Scientist: I want to learn what makes a nanobody better against ribose-phosphate pyrophosphokinase, the enzyme that makes the PRPP used to build nucleotides. The sequence here may be only one domain of it.
Target sequence: MSKLYEDSKLKIFSLSSNPKLAEEIANKVGVPLGKSSVTHFSDGEIQISIEESIRGCHVYVVQSTSGPVNSNLMELLIMIDALKRASAATINIVMPYYGYARQDRKARSREPITAKLVADLIEKAGATRAIMIDLHAPQIQGFFDMPIDHLTGVPLLAEHFKKHS
Starting nanobody: QVQLVESGGGLVQPGGSLRLSCAASGFPLRYYITSWVRQAPGEGFEWVSSIITGSMKLDGDSAKGRFTTSRDDAKNTLYLQMSNLQPEDTGVYYCATLSDDDEGGPGESWGQGTQVTVSS

A model of the two together, with the target as the first chain:
Amino acid sequence: MSKLYEDSKLKIFSLSSNPKLAEEIANKVGVPLGKSSVTHFSDGEIQISIEESIRGCHVYVVQSTSGPVNSNLMELLIMIDALKRASAATINIVMPYYGYARQDRKARSREPITAKLVADLIEKAGATRAIMIDLHAPQIQGFFDMPIDHLTGVPLLAEHFKKHS
Amino acid sequence: QVQLVESGGGLVQPGGSLRLSCAASGFPLRYYITSWVRQAPGEGFEWVSSIITGSMKLDGDSAKGRFTTSRDDAKNTLYLQMSNLQPEDTGVYYCATLSDDDEGGPGESWGQGTQVTVSS
């Protein structure tokens, strides 16, 4: 086992929203995607299983919260909780699209509060850091207490992971 | 048809307890992230707590150790058991679901709120 691979203990997982992007990121970084499964049962239940040890790992989860918004956010929160319970060293969320960031004509009186609520949930579930690729509203950073990195494109993400793992 | 109705608020002395209820109709709560949110007079909204699944619950800092959120799927009702209430807990308490309008769910669904007043 190479010393770089073991010492970094870097893991990259894909959820349902952006599997192709997650694979591209993992390829650019030079690691395979972590082994996990996401099951949506007919009664609406979502089950997530992490199928390898991630104890002490710096884990990156690729998921956006854009539509289907409720399902994607629920998957993300369940995954963060599972990683925290499995003793990940850090839990970093790569969010290509933050579904509640827009303050356009769909929103009425409470949309900004909903965006803040989503941010609070992600943070309280145990996320250590968020990495955002495409923000619709520049004010989204103010909704998070944790660090936010804004990156463009997959090459910058791969460089970022190698520097911070 | 989609409706959330909060109840159980009232006037209570510091240190007291209240149990809030949120009855939902028109959609099943169990499929959605369901939350309690409050607004103190002259303040913005503050997240209190959420149920993500029947076994996964998240609490905001204001709720930690004092409030317990639960959901009765058979009654389609969300509950907030509040204990050791303090004057800073005064406000209107809303239940809410997280969904996108164009995905067939309840959308941005909020109740009208129930007033909680903690005062001597």
How does the starting design sit?

Colleague: Residues are numbered straight along each chain, not by an antibody scheme. No binding has been measured here: the structures and the outcomes are all computed. In the model, the nanobody lies across target helices that include Asn70 to Ile78 and Leu117 to Ala125. From its first loop, Tyr31 reaches Asp43 and Gly44, Tyr32 rests on Asn70, and Ile33 sits against Leu73 and Met74. From the second loop, Ile52, Thr53 and Met56 cover Leu77 and Ile78, while Leu58 lies over Leu121, Lys124 and Ala125. Framework Trp47 covers Leu117 and Leu121, and framework Asp61 forms a salt bridge with Lys124. In the third loop, Leu98 meets Leu117, Asp100 meets Val69 and Glu103 meets Pro68.

Scientist: The first step is Arg30Tyr/Leu98Tyr. Arg30, in the first loop, only grazes the target's Asp43, while Leu98 sits against Leu117. What verdict would you give the pair for binding the target?

Colleague: Unfavourable; binding is predicted to go down, and by a lot. The model no longer settles on a reliable placement, so there are no new contacts to read. Tyrosine's larger, more polar side chain may fit poorly where Leu98 was, but the pair can't be separated. The starting design stays the reference.

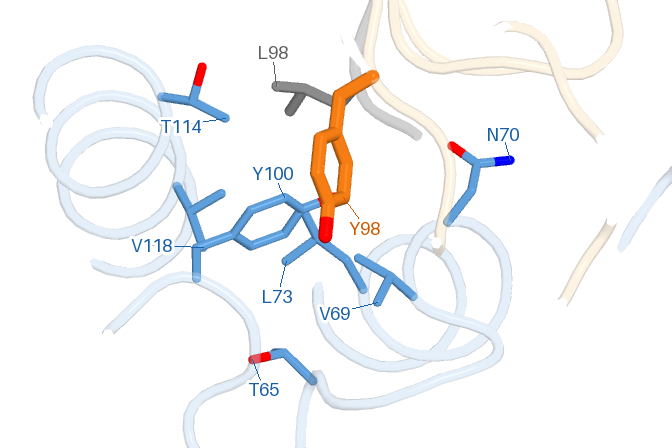
Leu98Tyr laid onto the earlier design's pose, with the old side chain gray, the new one orange and target residues including Val69, Asn70, Leu73 and Val118 blue. Each close-up shows one of several predicted models, with close polar atoms joined by dashes; the text counts only contacts that most of the models share.

Scientist: Next, Met56Asn/Asp102Tyr. Met56, in the second loop, covers Leu77, Ile78 and Asp81; Asp102, in the third, has no lasting contact. Gain, loss or wash?

Colleague: Loss, and a large one by prediction. Again the binder has no dependable position. Asparagine is more polar than methionine, so it probably suits the greasy Leu77 and Ile78 less well, though Asp102Tyr could share the blame. The reference is unchanged.

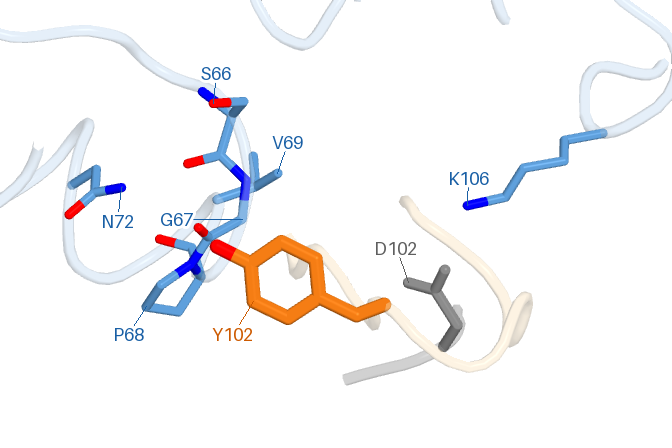
Asp102Tyr laid onto the earlier design's pose, near target residues Ser66, Gly67, Pro68, Val69, Asn72 and Lys106.

Scientist: Then Tyr32His/Ile33Ala, neighbours in the first loop. Tyr32 rests on Asn70; Ile33 sits against Leu73 and Met74, and its backbone hydrogen-bonds to Asn70. Compared with the reference, has binding improved?

Colleague: No, predicted binding has declined sharply, and the modelled complex loses its definition. Alanine offers much less greasy surface to Leu73 and Met74, which may be part of the reason. Neither replacement is kept.

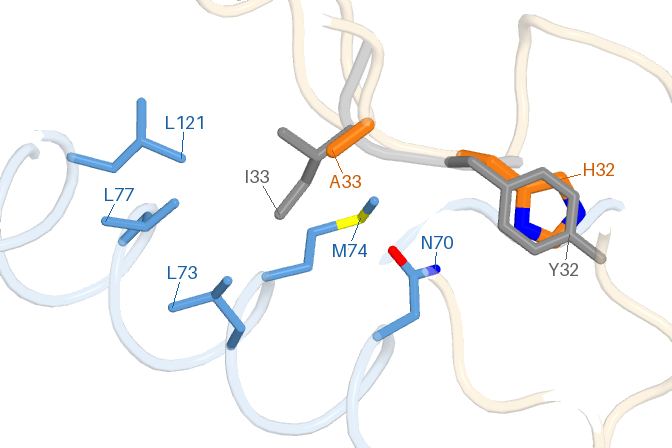
Ile33Ala and Tyr32His laid onto the earlier design's pose, with target residues Asn70, Leu73, Met74, Leu77 and Leu121.

Scientist: Would Thr53Arg/Asp100Asn strengthen how the binder grips the target? Thr53, in the second loop, touches Ile78, and Asp100, in the third, touches Val69.

Colleague: No, the grip is predicted to weaken greatly, with no trustworthy arrangement left. Arginine is long and charged, a doubtful partner for Ile78 where a small threonine sat. Asp100Asn also removes a charge, so the cause stays open. The reference holds.

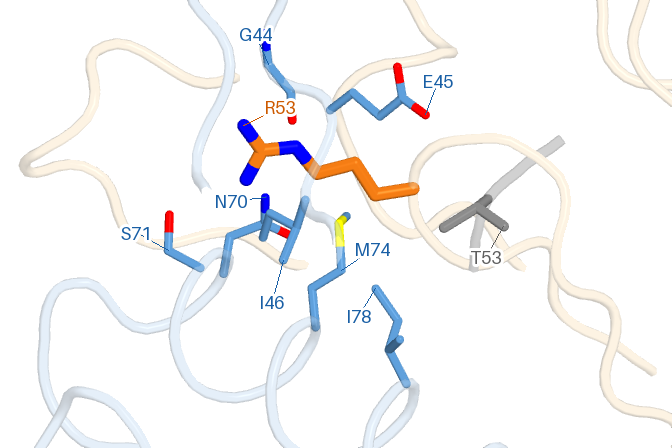
Thr53Arg laid onto the earlier design's pose, with target residues Gly44, Glu45, Ile46, Asn70, Ser71, Met74 and Ile78.

Scientist: Now Glu103Asp/Glu108Ala, both in the third loop. Glu103 leans on Pro68, and Glu108 has only slight contact with the target's Arg108, Arg110, Glu111 and Thr114. Your verdict?

Colleague: Favourable; binding is predicted to go up plainly. Both replacements carry forward, making this the new reference. Yet the contacts don't explain it: Asp103 has no lasting contact, Ala108 only grazes Thr114, and Tyr31 loses its side-chain hydrogen bond to the backbone of Asp43.

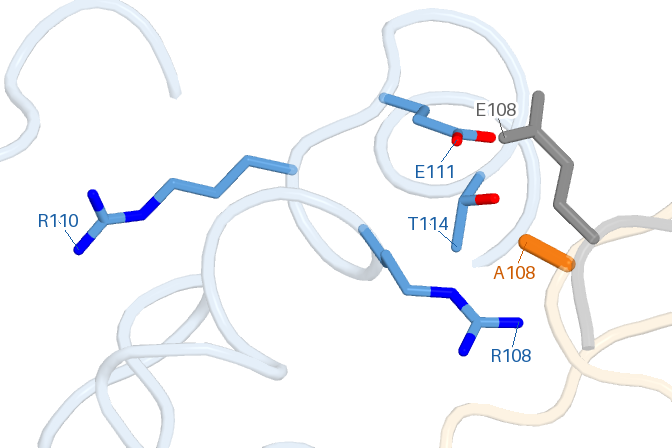
Glu108Ala, with target residues Arg108, Arg110, Glu111 and Thr114.

Scientist: On that reference, quick check on Leu58Lys/Ala96Asn. Leu58, in the second loop, lies on Leu121 and Ala125; Ala96, at the start of the third, grazes Leu117.

Colleague: Loss, predicted to be large, and the pose falls apart in the model. Lysine brings a positive charge to a greasy patch beside the target's own Lys124, a likely mismatch. Ala96Asn may contribute too. Neither goes forward.

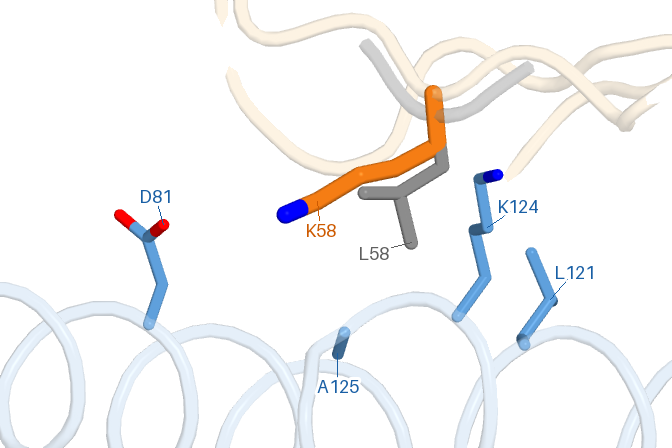
Leu58Lys laid onto the earlier design's pose, with target residues Asp81, Leu121, Lys124 and Ala125.

Scientist: Arg30Tyr returns, now with Asp59Thr. Arg30 still only grazes Asp43, and Asp59, in the second loop, has a backbone hydrogen bond to Lys124. Is this version better than the reference?

Colleague: No, it is predicted to be far worse, with no stable docking to inspect. The contacts don't say why: Asp59's bond comes from its backbone, which threonine also has. The reference stays put.

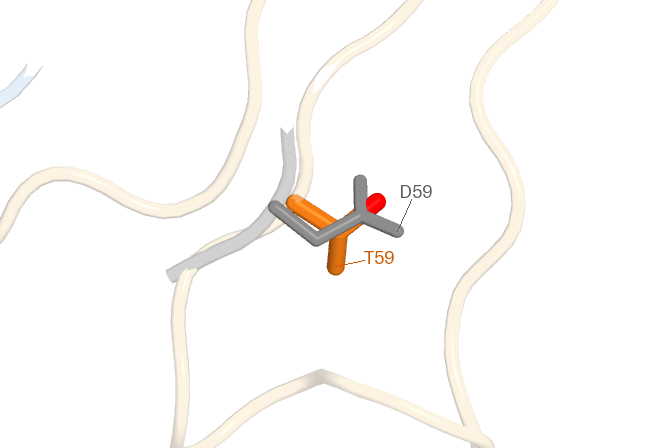
Asp59Thr laid onto the earlier design's pose, where no target residue is close enough to be drawn.

Scientist: Would Ile33Tyr/Asp59Gln tighten the hold? Ile33 sits against Leu73 and Met74, with its backbone bonded to Asn70, and Asp59's backbone is bonded to Lys124.

Colleague: No, the hold is predicted to loosen severely, and the model can't place the binder with any assurance. Tyrosine is bulkier than isoleucine and may not fit against that helix. Glutamine also removes Asp59's charge, so the two effects are mixed. Nothing is carried over.

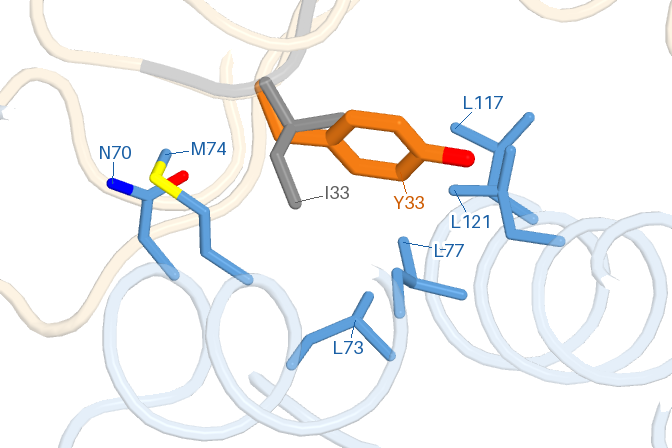
Ile33Tyr laid onto the earlier design's pose, with target residues Asn70, Leu73, Met74, Leu77, Leu117 and Leu121.

Scientist: What about Ser50Tyr/Asp59Ser? Ser50, at the start of the second loop, has a slight contact with Leu121, and Asp59 has the same backbone bond to Lys124.

Colleague: Unfavourable; binding is predicted to go well down, again without a convincing pose. A large tyrosine may crowd the spot where a tiny serine sat near Leu121. Asp59 changes as well, so that is only a suspicion. The reference remains.

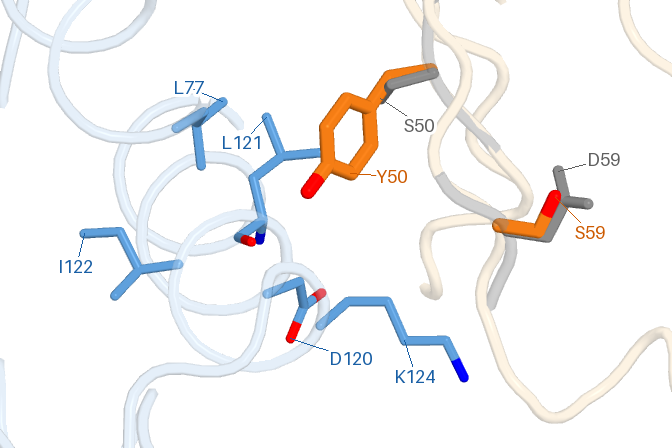
Ser50Tyr and Asp59Ser laid onto the earlier design's pose, with target residues Leu77, Asp120, Leu121, Ile122 and Lys124.

Scientist: Thr53Phe/Leu98His: gain, loss or wash? Thr53 touches Ile78, and Leu98 sits against Leu117.

Colleague: Loss, a heavy one in the predictions, and the interface can't be resolved. Histidine is more polar than leucine, so it probably makes a poorer partner for Leu117, but Thr53Phe may matter as much. Both are dropped.

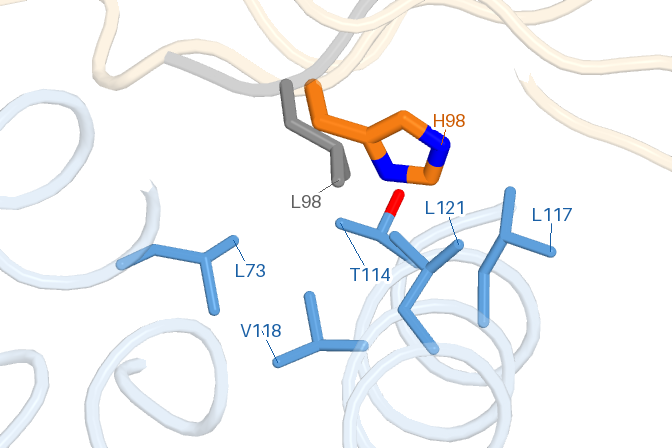
Leu98His, with target residues Leu73, Thr114, Leu117, Val118 and Leu121.

Scientist: Thr53Trp/Leu58Met changes two second-loop contacts: Thr53 with Ile78, and Leu58 with Leu121 and Ala125. Does it improve on the reference?

Colleague: No, binding is predicted to fall far below it, and no firm complex emerges. Tryptophan is much larger than threonine and may not fit beside Ile78. Methionine is still greasy, so Leu58Met looks the milder change, but the pair doesn't prove that. The reference is kept.

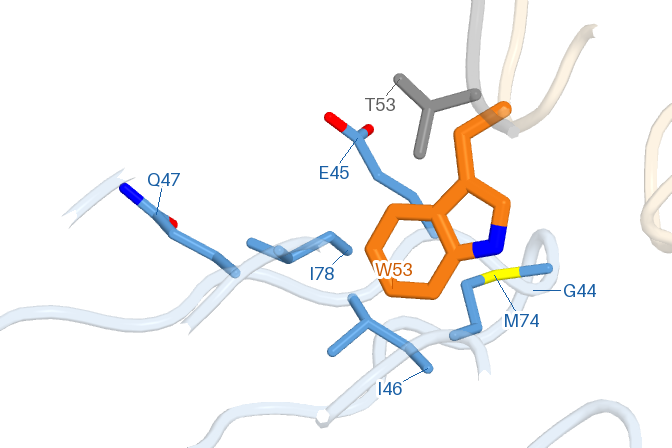
Thr53Trp laid onto the earlier design's pose, with target residues Gly44, Glu45, Ile46, Gln47, Met74 and Ile78.

Scientist: Gly104Ala/Pro106Gly is next, in the third loop. Neither old residue has a lasting contact with the target. Would the pair strengthen the grip?

Colleague: Yes, the grip is predicted to strengthen plainly. Both replacements are kept, and this becomes the reference. Ala104 and Gly106 don't hold the target themselves, but their neighbours now meet Asn70: Leu98 rests on it, Ser99 bonds to it backbone to backbone, and Asp100's side chain hydrogen-bonds to its backbone. Changing glycine and proline may have let the loop take a better shape.

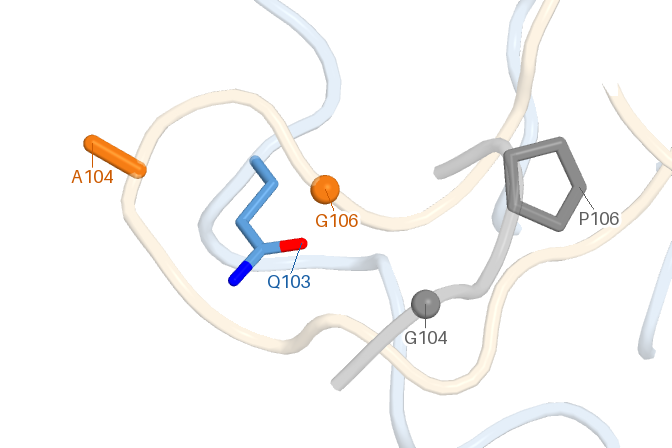
Pro106Gly and Gly104Ala with the old binder laid onto the new pose, and target residue Gln103.

Scientist: Your verdict on Ser35Asn/Asp102Tyr? Ser35, by the first loop, sits against Leu117. The binder's Asp102 has slight contact with Gly67 and Val69.

Colleague: Unfavourable; binding is predicted to go down plainly, though here the pose can be read. Asn35 keeps Leu117. Tyr102 covers Ser66, Gly67, Val69 and the target's Arg102, with hydrogen bonds to Arg102 and, through its backbone, Arg105. Meanwhile Ile33, Leu98 and Ser99 lose their Asn70 contacts, and Leu98 moves to Leu117. The new contacts may not repay that loss. The reference stands.

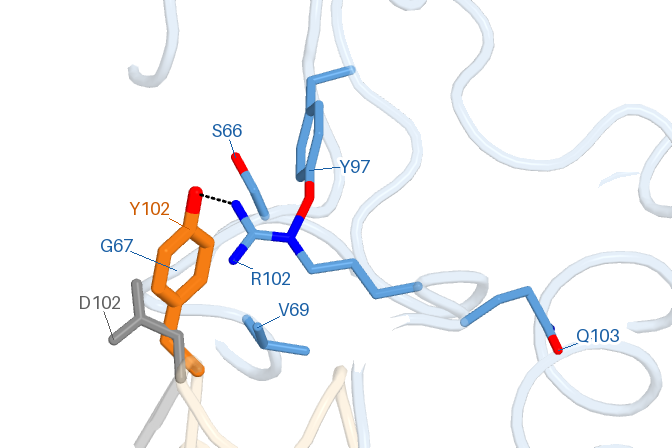
Asp102Tyr, with target residues Ser66, Gly67, Val69, Tyr97, Arg102 and Gln103.

Scientist: Tyr32Asn/Leu58Lys: gain, loss or wash? Tyr32 rests on Asn70, and Leu58 lies over Leu121, Lys124 and Ala125.

Colleague: Loss, predicted to be large, with the modelled binding mode gone. Lys58 would again put positive charge near Lys124, a plausible problem, while Asn32 gives up an aromatic ring. Neither can be blamed alone, and neither is adopted.

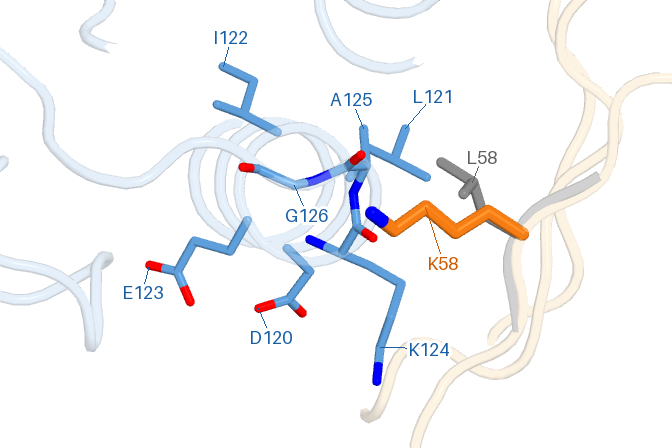
Leu58Lys laid onto the earlier design's pose, with target residues including Leu121, Glu123, Lys124 and Ala125.

Scientist: With Asp102Asn/Gly107Pro, in the third loop, is binding better than the reference? Asp102 grazes Gly67 and Val69, and Gly107 grazes Tyr100.

Colleague: No, predicted binding is about on a par. Asn102 now only brushes the target's Arg108, and Pro107 touches nothing steadily. Leu98 and Ser99 lose their Asn70 contacts, and Asp100 loses a side-chain bond to the backbone of Ser71. Why those losses cost so little isn't clear from the contacts. The reference isn't replaced.

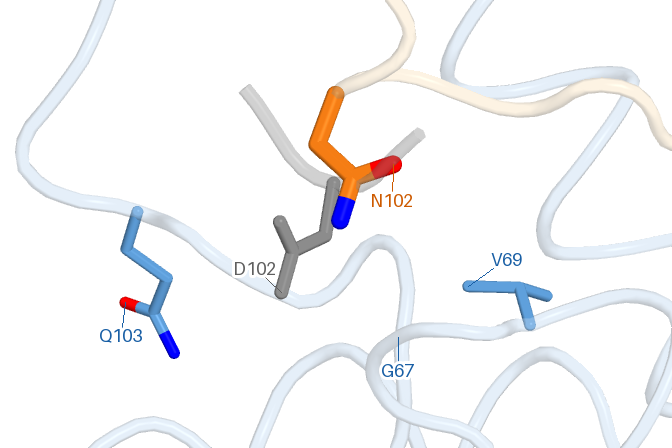
Asp102Asn, with target residues Gly67, Val69 and Gln103.

Scientist: Would Asp103Glu/Gly105Ser help the binder hold on? Neither old residue, both in the third loop, has a lasting contact.

Colleague: No, binding is predicted to stay roughly where it was. Glu103 grazes the target's Arg102, and Ser105 grazes Arg108 and Ser109. Leu98 also reaches Leu73, and Asp100's side chain bonds to the backbone of Val69. Such slight contacts at the edge may simply add little. The replacements aren't carried forward.

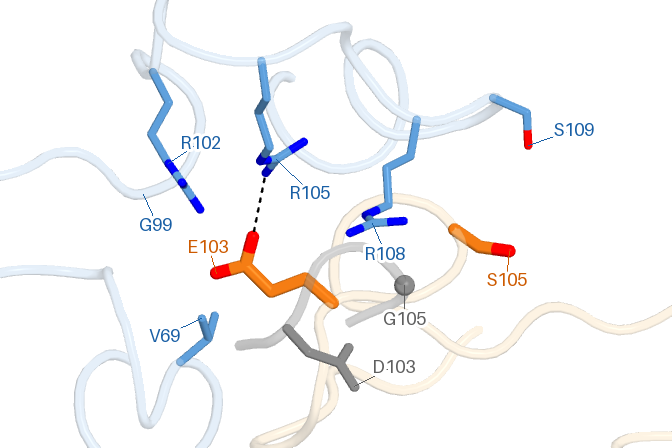
Asp103Glu and Gly105Ser with the old binder laid onto the new pose, and target residues Val69, Gly99, Arg102, Arg105, Arg108 and Ser109.

Scientist: So which design ends up best?

Colleague: The one carrying Glu103Asp/Glu108Ala and Gly104Ala/Pro106Gly. It is predicted to bind far better than the starting design, through a confidently modelled interface.
Final nanobody: QVQLVESGGGLVQPGGSLRLSCAASGFPLRYYITSWVRQAPGEGFEWVSSIITGSMKLDGDSAKGRFTTSRDDAKNTLYLQMSNLQPEDTGVYYCATLSDDDDAGGGASWGQGTQVTVSS

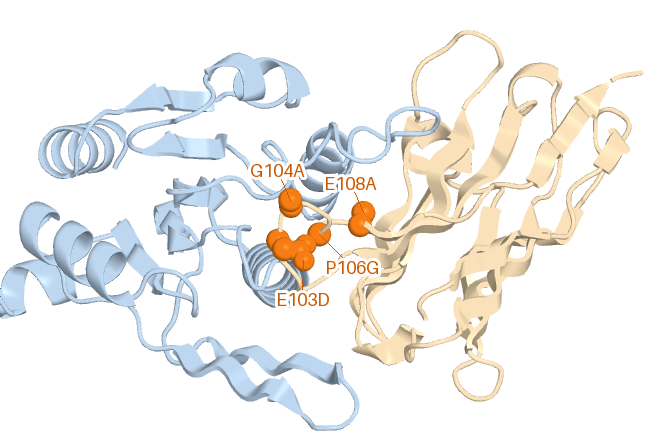
The whole final complex, with the target pale blue, the binder pale orange and the side chains that differ from the start shown as orange spheres.

Scientist: What does this target want from a binder?

Colleague: The predictions favor a greasy surface over the two helices. Ile33 meets Leu73 and Met74; Ile52 and Met56 cover Leu77; Trp47 and Leu58 cover Leu121. Isoleucine, leucine, methionine and tryptophan suit those places. At 33, both a smaller alanine and a larger tyrosine come with large losses, so isoleucine's size looks about right. At 58, avoid lysine, which appears in two large losses; methionine appears in one, so leucine is the safer choice.

Keep position 53 small: arginine, phenylalanine and tryptophan each appear in a large loss. At 98, leucine looks better than tyrosine or histidine. Keep tyrosine at 32, since histidine and asparagine both come with large losses, and keep aspartate at 59, where threonine, glutamine and serine do too. All of these were paired changes, so they are cautions rather than proof.

Scientist: And the third loop?

Colleague: There the predictions favor shape over extra reach. Both gains come from replacements that make little or no direct contact, and the second brings Leu98, Ser99 and Asp100 onto Asn70. Asp100 is worth keeping for its side-chain hydrogen bonds to the Asn70 and Ser71 backbones. At 102, avoid tyrosine: it makes new contacts in one pairing, yet both pairings containing it are predicted to lose. Asparagine there, paired with Gly107Pro, is roughly neutral. More contacts at the edge don't guarantee a better binder.